A cysteine followed by a short loop of small residues, with an arginine just beyond, marks the site on this target, the beta-lactamase hydrolase-like protein phosphatase-like domain-containing protein. The binder is a helical minibinder of 87 residues. All structures and binding outcomes here are computed, and none is measured.

Target sequence: MDIRQITPTYAVSPQIDPEDLAALAQAGFTTIINNRPCSEIPPSHQVDAMQIAADAAGLTFVVLPATHATLTPNLAAQQKQACAKSDGPVLAYCASGTRCTIIWAMMQVGVMSADDIVQTAADHGYDLRAMRDQLDALKNG

Starting binder sequence: PSKKEIKMIEKGYKEFDEVFDDLIKNGEKMSPKELEKKFERLFELMDKYRNLLSTLALFKYADLLEYFLKKYGTEEQMKKFKEVIRR

Backbone model:
Amino acid sequence: MDIRQITPTYAVSPQIDPEDLAALAQAGFTTIINNRPCSEIPPSHQVDAMQIAADAAGLTFVVLPATHATLTPNLAAQQKQACAKSDGPVLAYCASGTRCTIIWAMMQVGVMSADDIVQTAADHGYDLRAMRDQLDALKNG
Amino acid sequence: PSKKEIKMIEKGYKEFDEVFDDLIKNGEKMSPKELEKKFERLFELMDKYRNLLSTLALFKYADLLEYFLKKYGTEEQMKKFKEVIRR
Repeated sequence: MDIRQITPTYAVSPQIDPEDLAALAQAGFTTIINNRPCSEIPPSHQVDAMQIAADAAGLTFVVLPATHATLTPNLAAQQKQACAKSDGPVLAYCASGTRCTIIWAMMQVGVMSADDIVQTAADHGYDLRAMRDQLDALKNG
Repeated sequence: PSKKEIKMIEKGYKEFDEVFDDLIKNGEKMSPKELEKKFERLFELMDKYRNLLSTLALFKYADLLEYFLKKYGTEEQMKKFKEVIRR
């Protein structure tokens, strides 16, 4: 597992395996957010398999697929709501963690400056420099 | 966007999706030489569509490309990926 702890309560990861969910629960995570669209996932890691493993580990499992069409402030609002409902730390995953980090960045608009958002992502290995202007524009809306 | 720009964007999605669909379905069966061809094609597509697809669409495809490079790629291919996304 390659967990990137962006904040004390929000972590991102590349694709995880069903077998990883027990270890994530033991590490203290309470909610897992799946940001991968089903069309990019093999059958072994589809929502059915992941949901079964999450239930067995006592984890809340939330499905919020991020495509180029859904990777918007609306998805960020839904992700933020899932985090607010969580009893503990949240892990979000996609293919490499990049989309989960972009969603986090959009959640921080109005709370953190665009520069601080980009720097925080960079500290964990995610280069969001190309969207700095978009983050600035979002705070005015 | 113009009708011509919409067609180009849709073509870009189709070209990327075709390569990634093949990697999803058949990647474990591909030889190192076949994988090299797939990754070189994806690098070409990143350059070709850098100024045509939206920033968020390019982040999505970069996310997938990094995933497959970690799964099937070499350190040299990963280094090239990091150079390509900085352009």

The binder's third helix makes most of the starting interface. Its Asp63 faces the loop after target Cys94, and its Phe59 lies against target Ile102, Leu128, Ala130 and Met131. From the first helix, Tyr13 and Ile24 reach target His68 and Glu40, respectively. Each mutation is made on the binder and judged against the baseline, meaning the best design up to that point.

With F59V, the binder is predicted to bind the target far less tightly. Phe59 touches four nonpolar target residues, whereas the valine design cannot be placed reliably on the target. Valine is also hydrophobic, but it is probably too short to span the patch that the phenyl ring covers. The starting design remains the baseline.

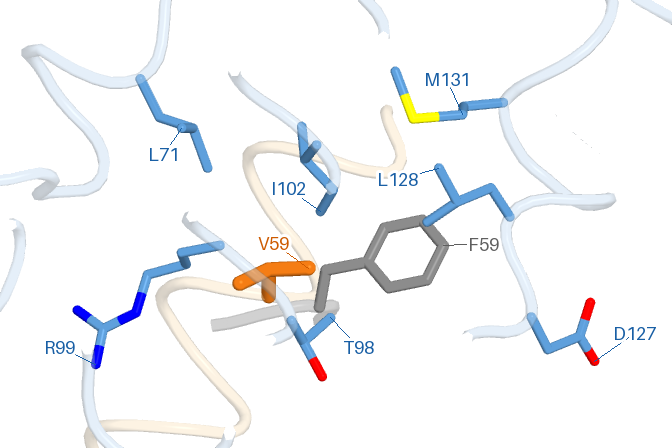
F59V is shown with the old side chain in gray, the new one in orange and target residues, including Ile102, Leu128 and Met131, in blue. The close-ups each come from a single predicted structure, whose polar contacts are dashed; a bond that most other predictions lack is treated as absent in the text.

Once K60L is made, the modelled interaction with the target is greatly strengthened. Lys60, on the third helix, rests against target Arg99, putting two positive side chains together. Leucine keeps that contact and adds target Thr67 and His68. Relief of charge repulsion and broader packing plausibly explain the gain, which comes even though binder Asp63 loses its hydrogen bond to the side chain of target Thr98. K60L is carried forward.

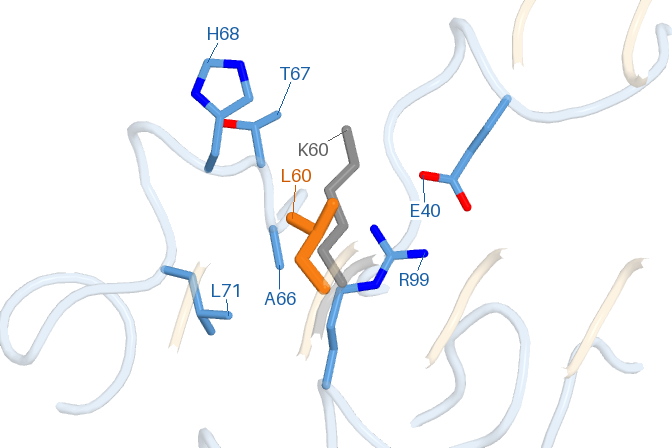
K60L is shown beside target Thr67, His68, Leu71 and Arg99.

The E66Q design has a much lower predicted affinity than the baseline. Glu66, further along the third helix, lies against target Ser96, and with glutamine there is no dependable bound arrangement to inspect. The two side chains are nearly the same size, so the negative charge may matter, but the contact with serine does not explain so large a loss. Glu66 stays.

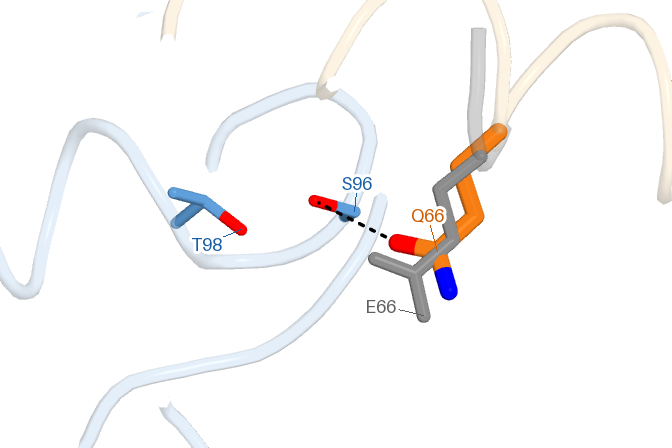
E66Q is shown with target Ser96 and Thr98.

The modelled interface for T55I is likely better than that of the baseline. Before the mutation, Thr55 on the third helix touches target Ala130, Met131 and Gln134 and forms a hydrogen bond with the glutamine. Isoleucine gives up Gln134 and retains the other two. A nonpolar side chain seems to suit the alanine and methionine well enough to outweigh the hydrogen bond, which may be worth little where water can compete for it. T55I joins K60L in the baseline.

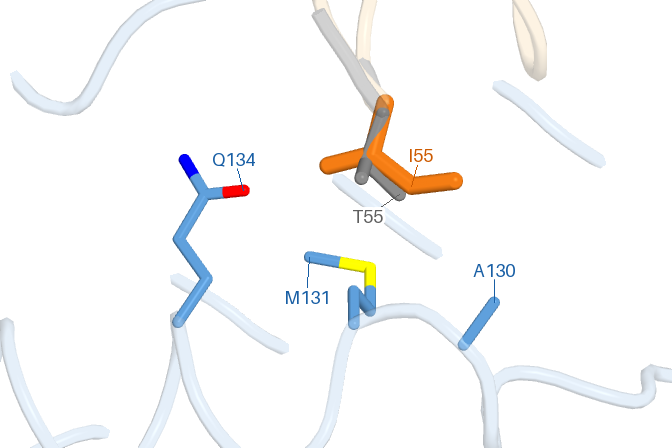
T55I is shown next to target Ala130, Met131 and Gln134.

F59W on the binder sends predicted binding sharply down from the baseline. Here Phe59 contacts target Thr98 as well as Ile102, Leu128, Ala130 and Met131. Tryptophan keeps the four nonpolar partners but loses Thr98, and binder Ile55 loses touch with target Met131. The larger ring may sit awkwardly and disturb the packing one helical turn away, suggesting that this patch is selective about shape. Phe59 is kept.

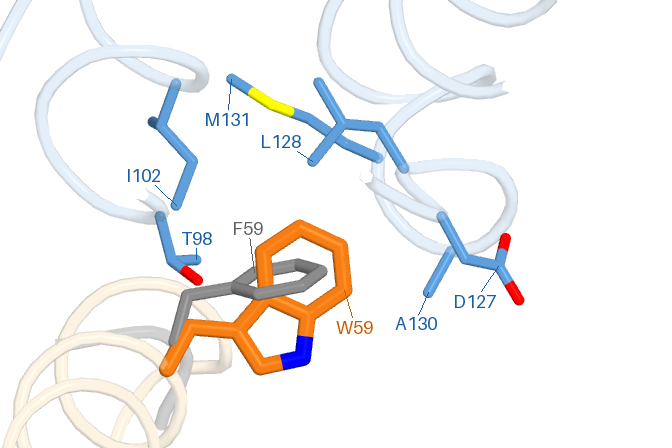
F59W is shown among target Thr98, Ile102, Leu128, Ala130 and Met131.

With D63N, the binder is expected to hold the target far less tightly. Asp63 forms hydrogen bonds to the backbone of target Ala95, Ser96, Gly97 and Thr98, plus a salt bridge with Arg99. This resembles the way a phosphate-binding loop cradles an anion, using backbone NH groups and an arginine. Asparagine has a similar shape but no charge, and it replaces one accepting oxygen with a donor, which probably suits such a loop poorly. Its design has no reliable placement, and the baseline is unchanged.

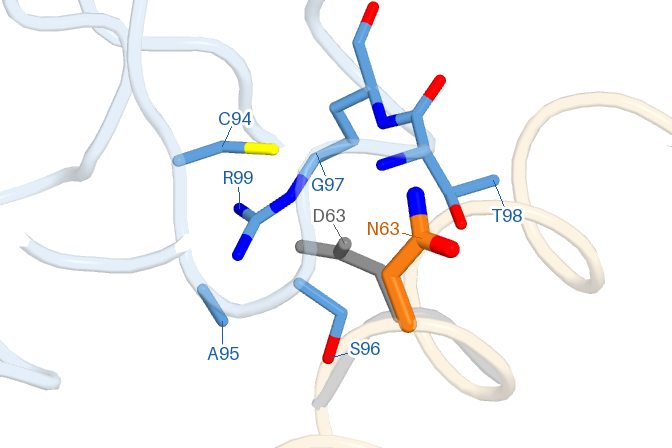
D63N is laid onto the earlier design's pose, with target Cys94 through Arg99 drawn.

Once F59I is made, the predicted interaction is badly undermined. Phenylalanine reaches from target Thr98 and Ile102 across to Leu128, Ala130 and Met131, while the isoleucine design yields no trustworthy complex. As with valine, hydrophobicity alone appears insufficient, perhaps because a side chain that branches close to the backbone cannot reproduce the reach and flat face of the ring. The mutation is dropped.

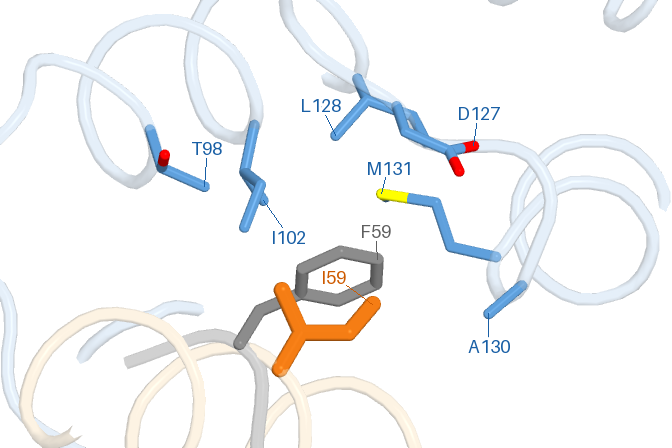
F59I is shown with target Thr98, Ile102, Leu128 and Met131.

For L64H, computed affinity is far below the baseline's. Leu64, on the third helix, leans on target Glu40, and histidine does too. The contact changes lie nearby: binder Tyr67 loses its backbone hydrogen bond to target Ser96 and picks up target Arg36, while binder Asp63 gains a hydrogen bond to Ser96. A polar, rigid ring may fit this spot poorly and shift the helix against the loop, with the new contacts failing to compensate. The baseline keeps Leu64.

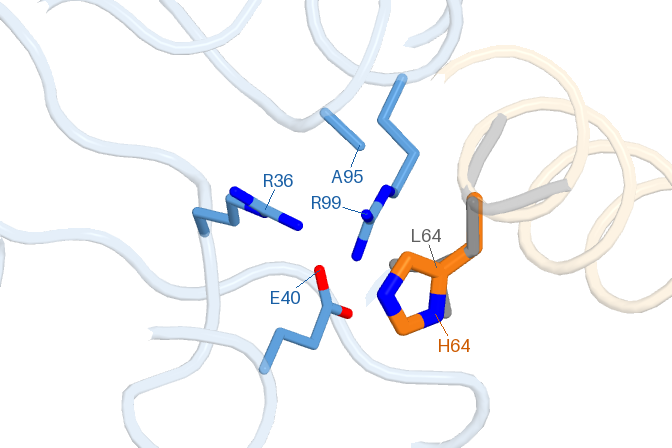
L64H is shown near target Arg36, Glu40, Ala95 and Arg99.

The D63Y interface is predicted to be much worse than that of the baseline. Aspartate engages both the target's loop backbone and Arg99, but the tyrosine design settles into no convincing position. A bulky, neutral ring is presumably unable to enter the same space or pair with the arginine as a carboxylate does. Asp63 is retained.

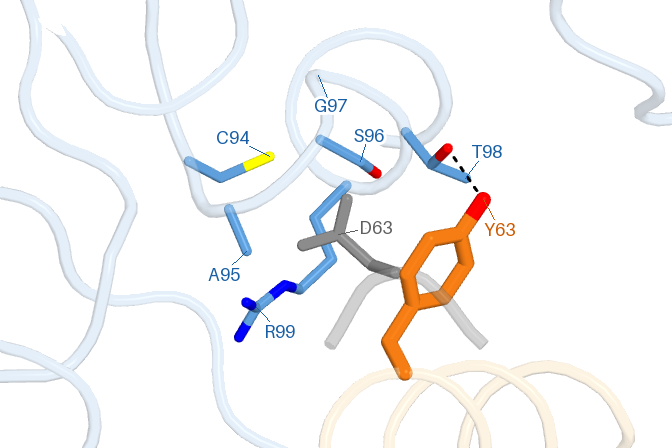
D63Y is shown against the target stretch from Cys94 to Arg99.

L64I on the binder moves predicted binding up from the baseline. Isoleucine preserves leucine's contact with target Glu40 and adds one with Arg99, while binder Leu56 gains a contact with target Gln134. Leucine and isoleucine are isomers, so the benefit probably comes from shape: moving the branch may bring nonpolar surface against the arginine's side chain without the polarity that histidine introduces. The baseline now carries T55I+K60L+L64I.

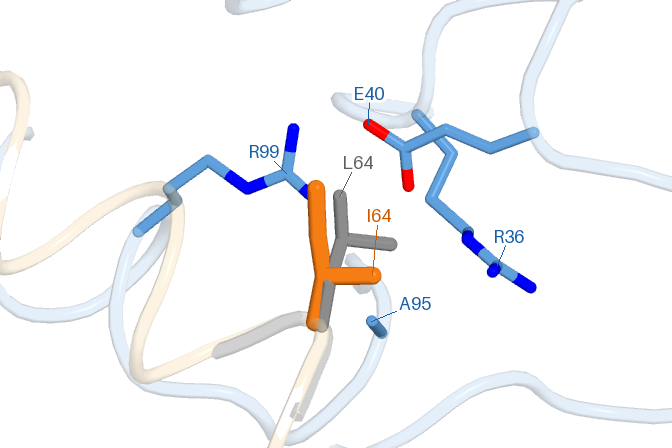
L64I is shown near target Arg36, Glu40, Ala95 and Arg99.

With M8E, the binder is predicted to bind about as tightly as the baseline. This position is on the first helix, and neither methionine nor glutamate makes a lasting contact with the target, which likely explains why a new charge matters so little. Binder Leu56 loses its contact with target Leu71 at no evident cost. The mutation is not carried forward.

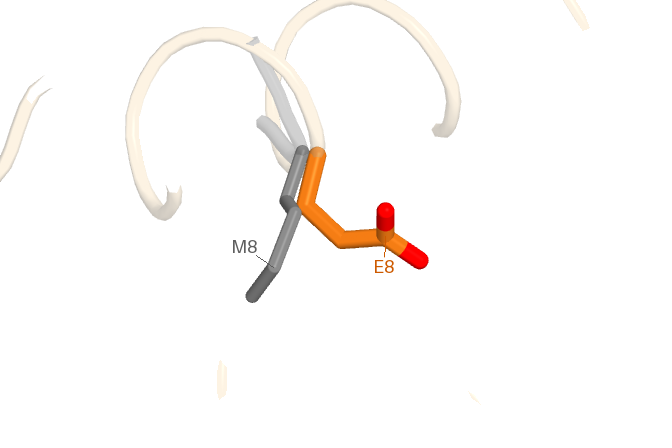
M8E is shown on the binder, with no target residue close enough to draw.

Once F59T is made, the computed interaction is severely weakened. Phe59 covers target Ile102, Leu128, Ala130 and Met131 in the baseline, and with threonine the binder's position becomes uncertain. Threonine shares valine's short, branched shape and adds a hydroxyl, so it probably offers this greasy patch both too little surface and unsuitable chemistry. Phenylalanine stays.

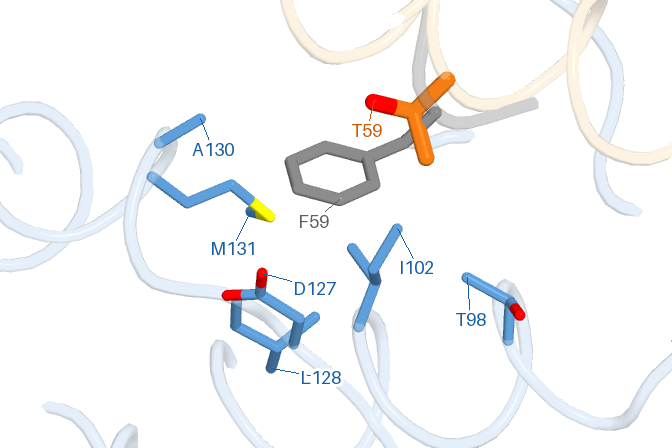
F59T is shown among target Ile102, Leu128, Ala130 and Met131.

The L60Y design has a lower predicted affinity than the baseline. Leu60 at this stage contacts target Thr67 and Arg99. Tyrosine keeps both and adds target His68, but binder Ile64 no longer touches Arg99. The larger ring may disrupt the packing around the arginine. Taken with the lysine comparison, this points to a medium-sized, uncharged aliphatic side chain as the better match, and Leu60 is kept.

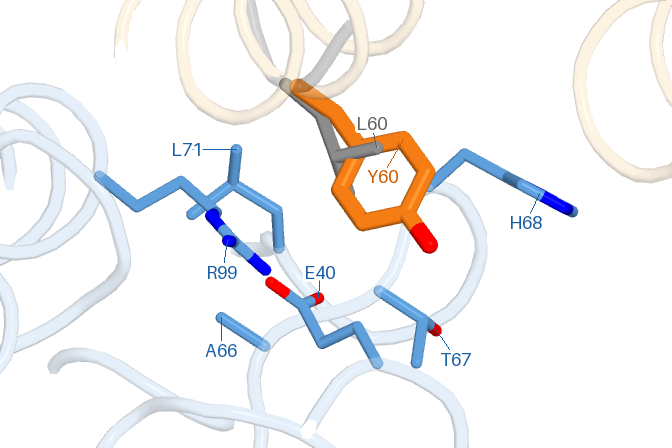
L60Y is shown beside target Thr67, His68, Leu71 and Arg99.

The modelled interface for Y67Q is likely far worse than the baseline's. Tyr67, on the third helix, rests on target Ala95 and makes a backbone hydrogen bond to Ser96; glutamine retains only the Ala95 contact. Binder Asp63 also loses its packing and hydrogen bond with Ala95, along with its own backbone's bond to Ser96. It gains a different hydrogen bond to that serine, while binder Leu60 reaches target Leu71 and binder Tyr61 bonds to target His68. These additions do not rescue the design, which suggests that the ring of Tyr67 helps seat Asp63 in the loop. The baseline stands.

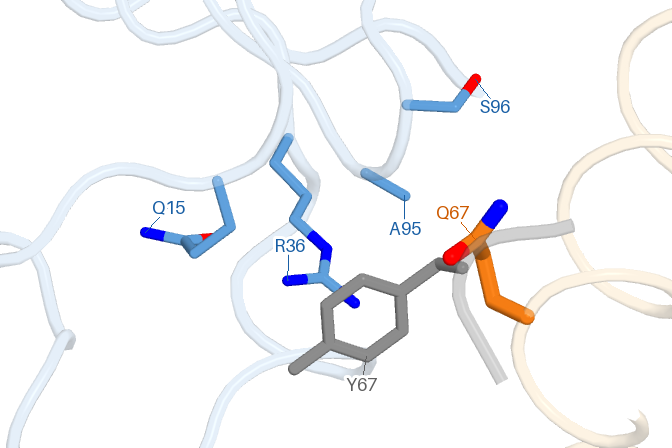
Y67Q is shown with target Gln15, Arg36, Ala95 and Ser96.

D63Q on the binder takes expected binding far below the baseline. In place of aspartate's network with target Ala95 through Arg99, there is no well-defined complex. Glutamine carries the same neutral amide as asparagine on a longer arm, and the extra reach evidently does not substitute for a compact carboxylate. The mutation is set aside.

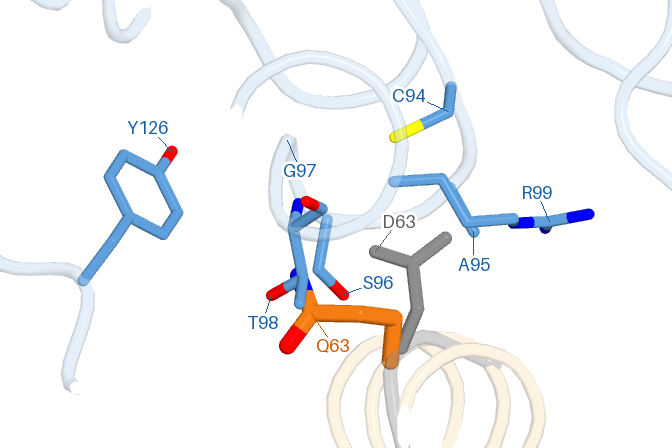
D63Q is laid onto the earlier design's pose, with target Cys94 through Arg99 and Tyr126 drawn.

With D63T, the binder is predicted to bind much less tightly. Aspartate's hydrogen bonds to the target loop and its salt bridge with Arg99 again give way to an uncertain placement. Threonine is small and polar, but a single neutral hydroxyl is unlikely to satisfy a row of backbone donors next to a positive charge. Asp63 remains.

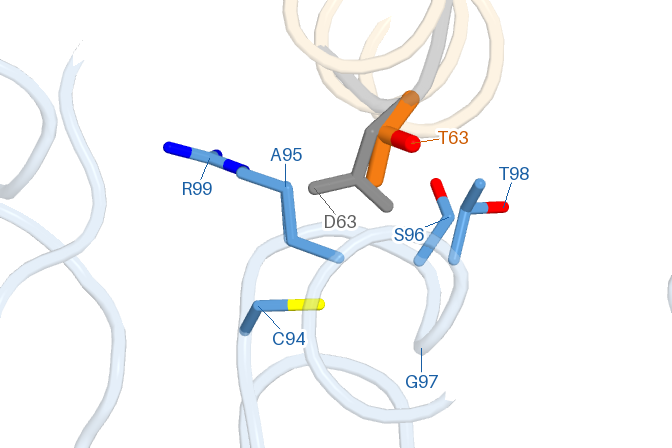
D63T is shown against target Cys94, Ala95, Ser96, Gly97, Thr98 and Arg99.

The best design overall is T55I+K60L+L64I. It is predicted to bind far better than the starting design, and its interface is modelled with confidence.

Final binder sequence: PSKKEIKMIEKGYKEFDEVFDDLIKNGEKMSPKELEKKFERLFELMDKYRNLLSILALFLYADILEYFLKKYGTEEQMKKFKEVIRR

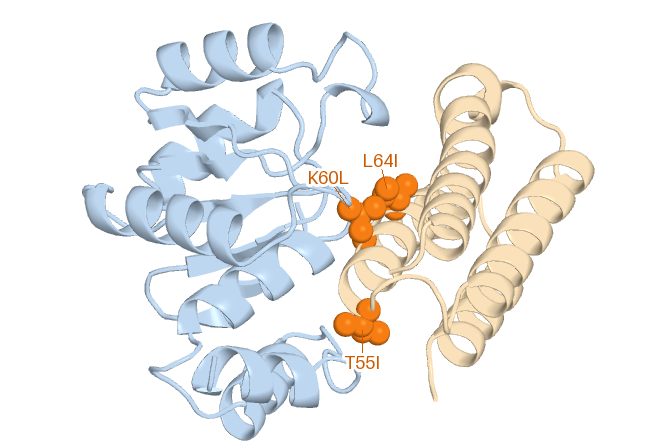
The final complex is shown with the target in pale blue, the binder in pale orange and the side chains changed by T55I+K60L+L64I as orange spheres.

The predictions favor a binder that presents two anchors from one helix: an aspartate at position 63 for the backbone of target Ala95 through Thr98 and the charge of Arg99, and a phenylalanine at 59 for target Ile102, Leu128, Ala130 and Met131. Around these they favor aliphatic side chains, with isoleucine at 55 against target Ala130 and Met131, leucine at 60 against target Thr67 and Arg99, and isoleucine at 64 against target Glu40 and Arg99. They also favor keeping binder Glu66 and Tyr67 beside the loop, despite their modest contacts.

The same predictions argue against neutral replacements at binder position 63, smaller or larger side chains at 59, lysine or tyrosine at 60, histidine at 64, and glutamine at 66 or 67. Extra contacts alone are a poor guide here, and the preferred changes improve nonpolar packing while leaving both anchors seated.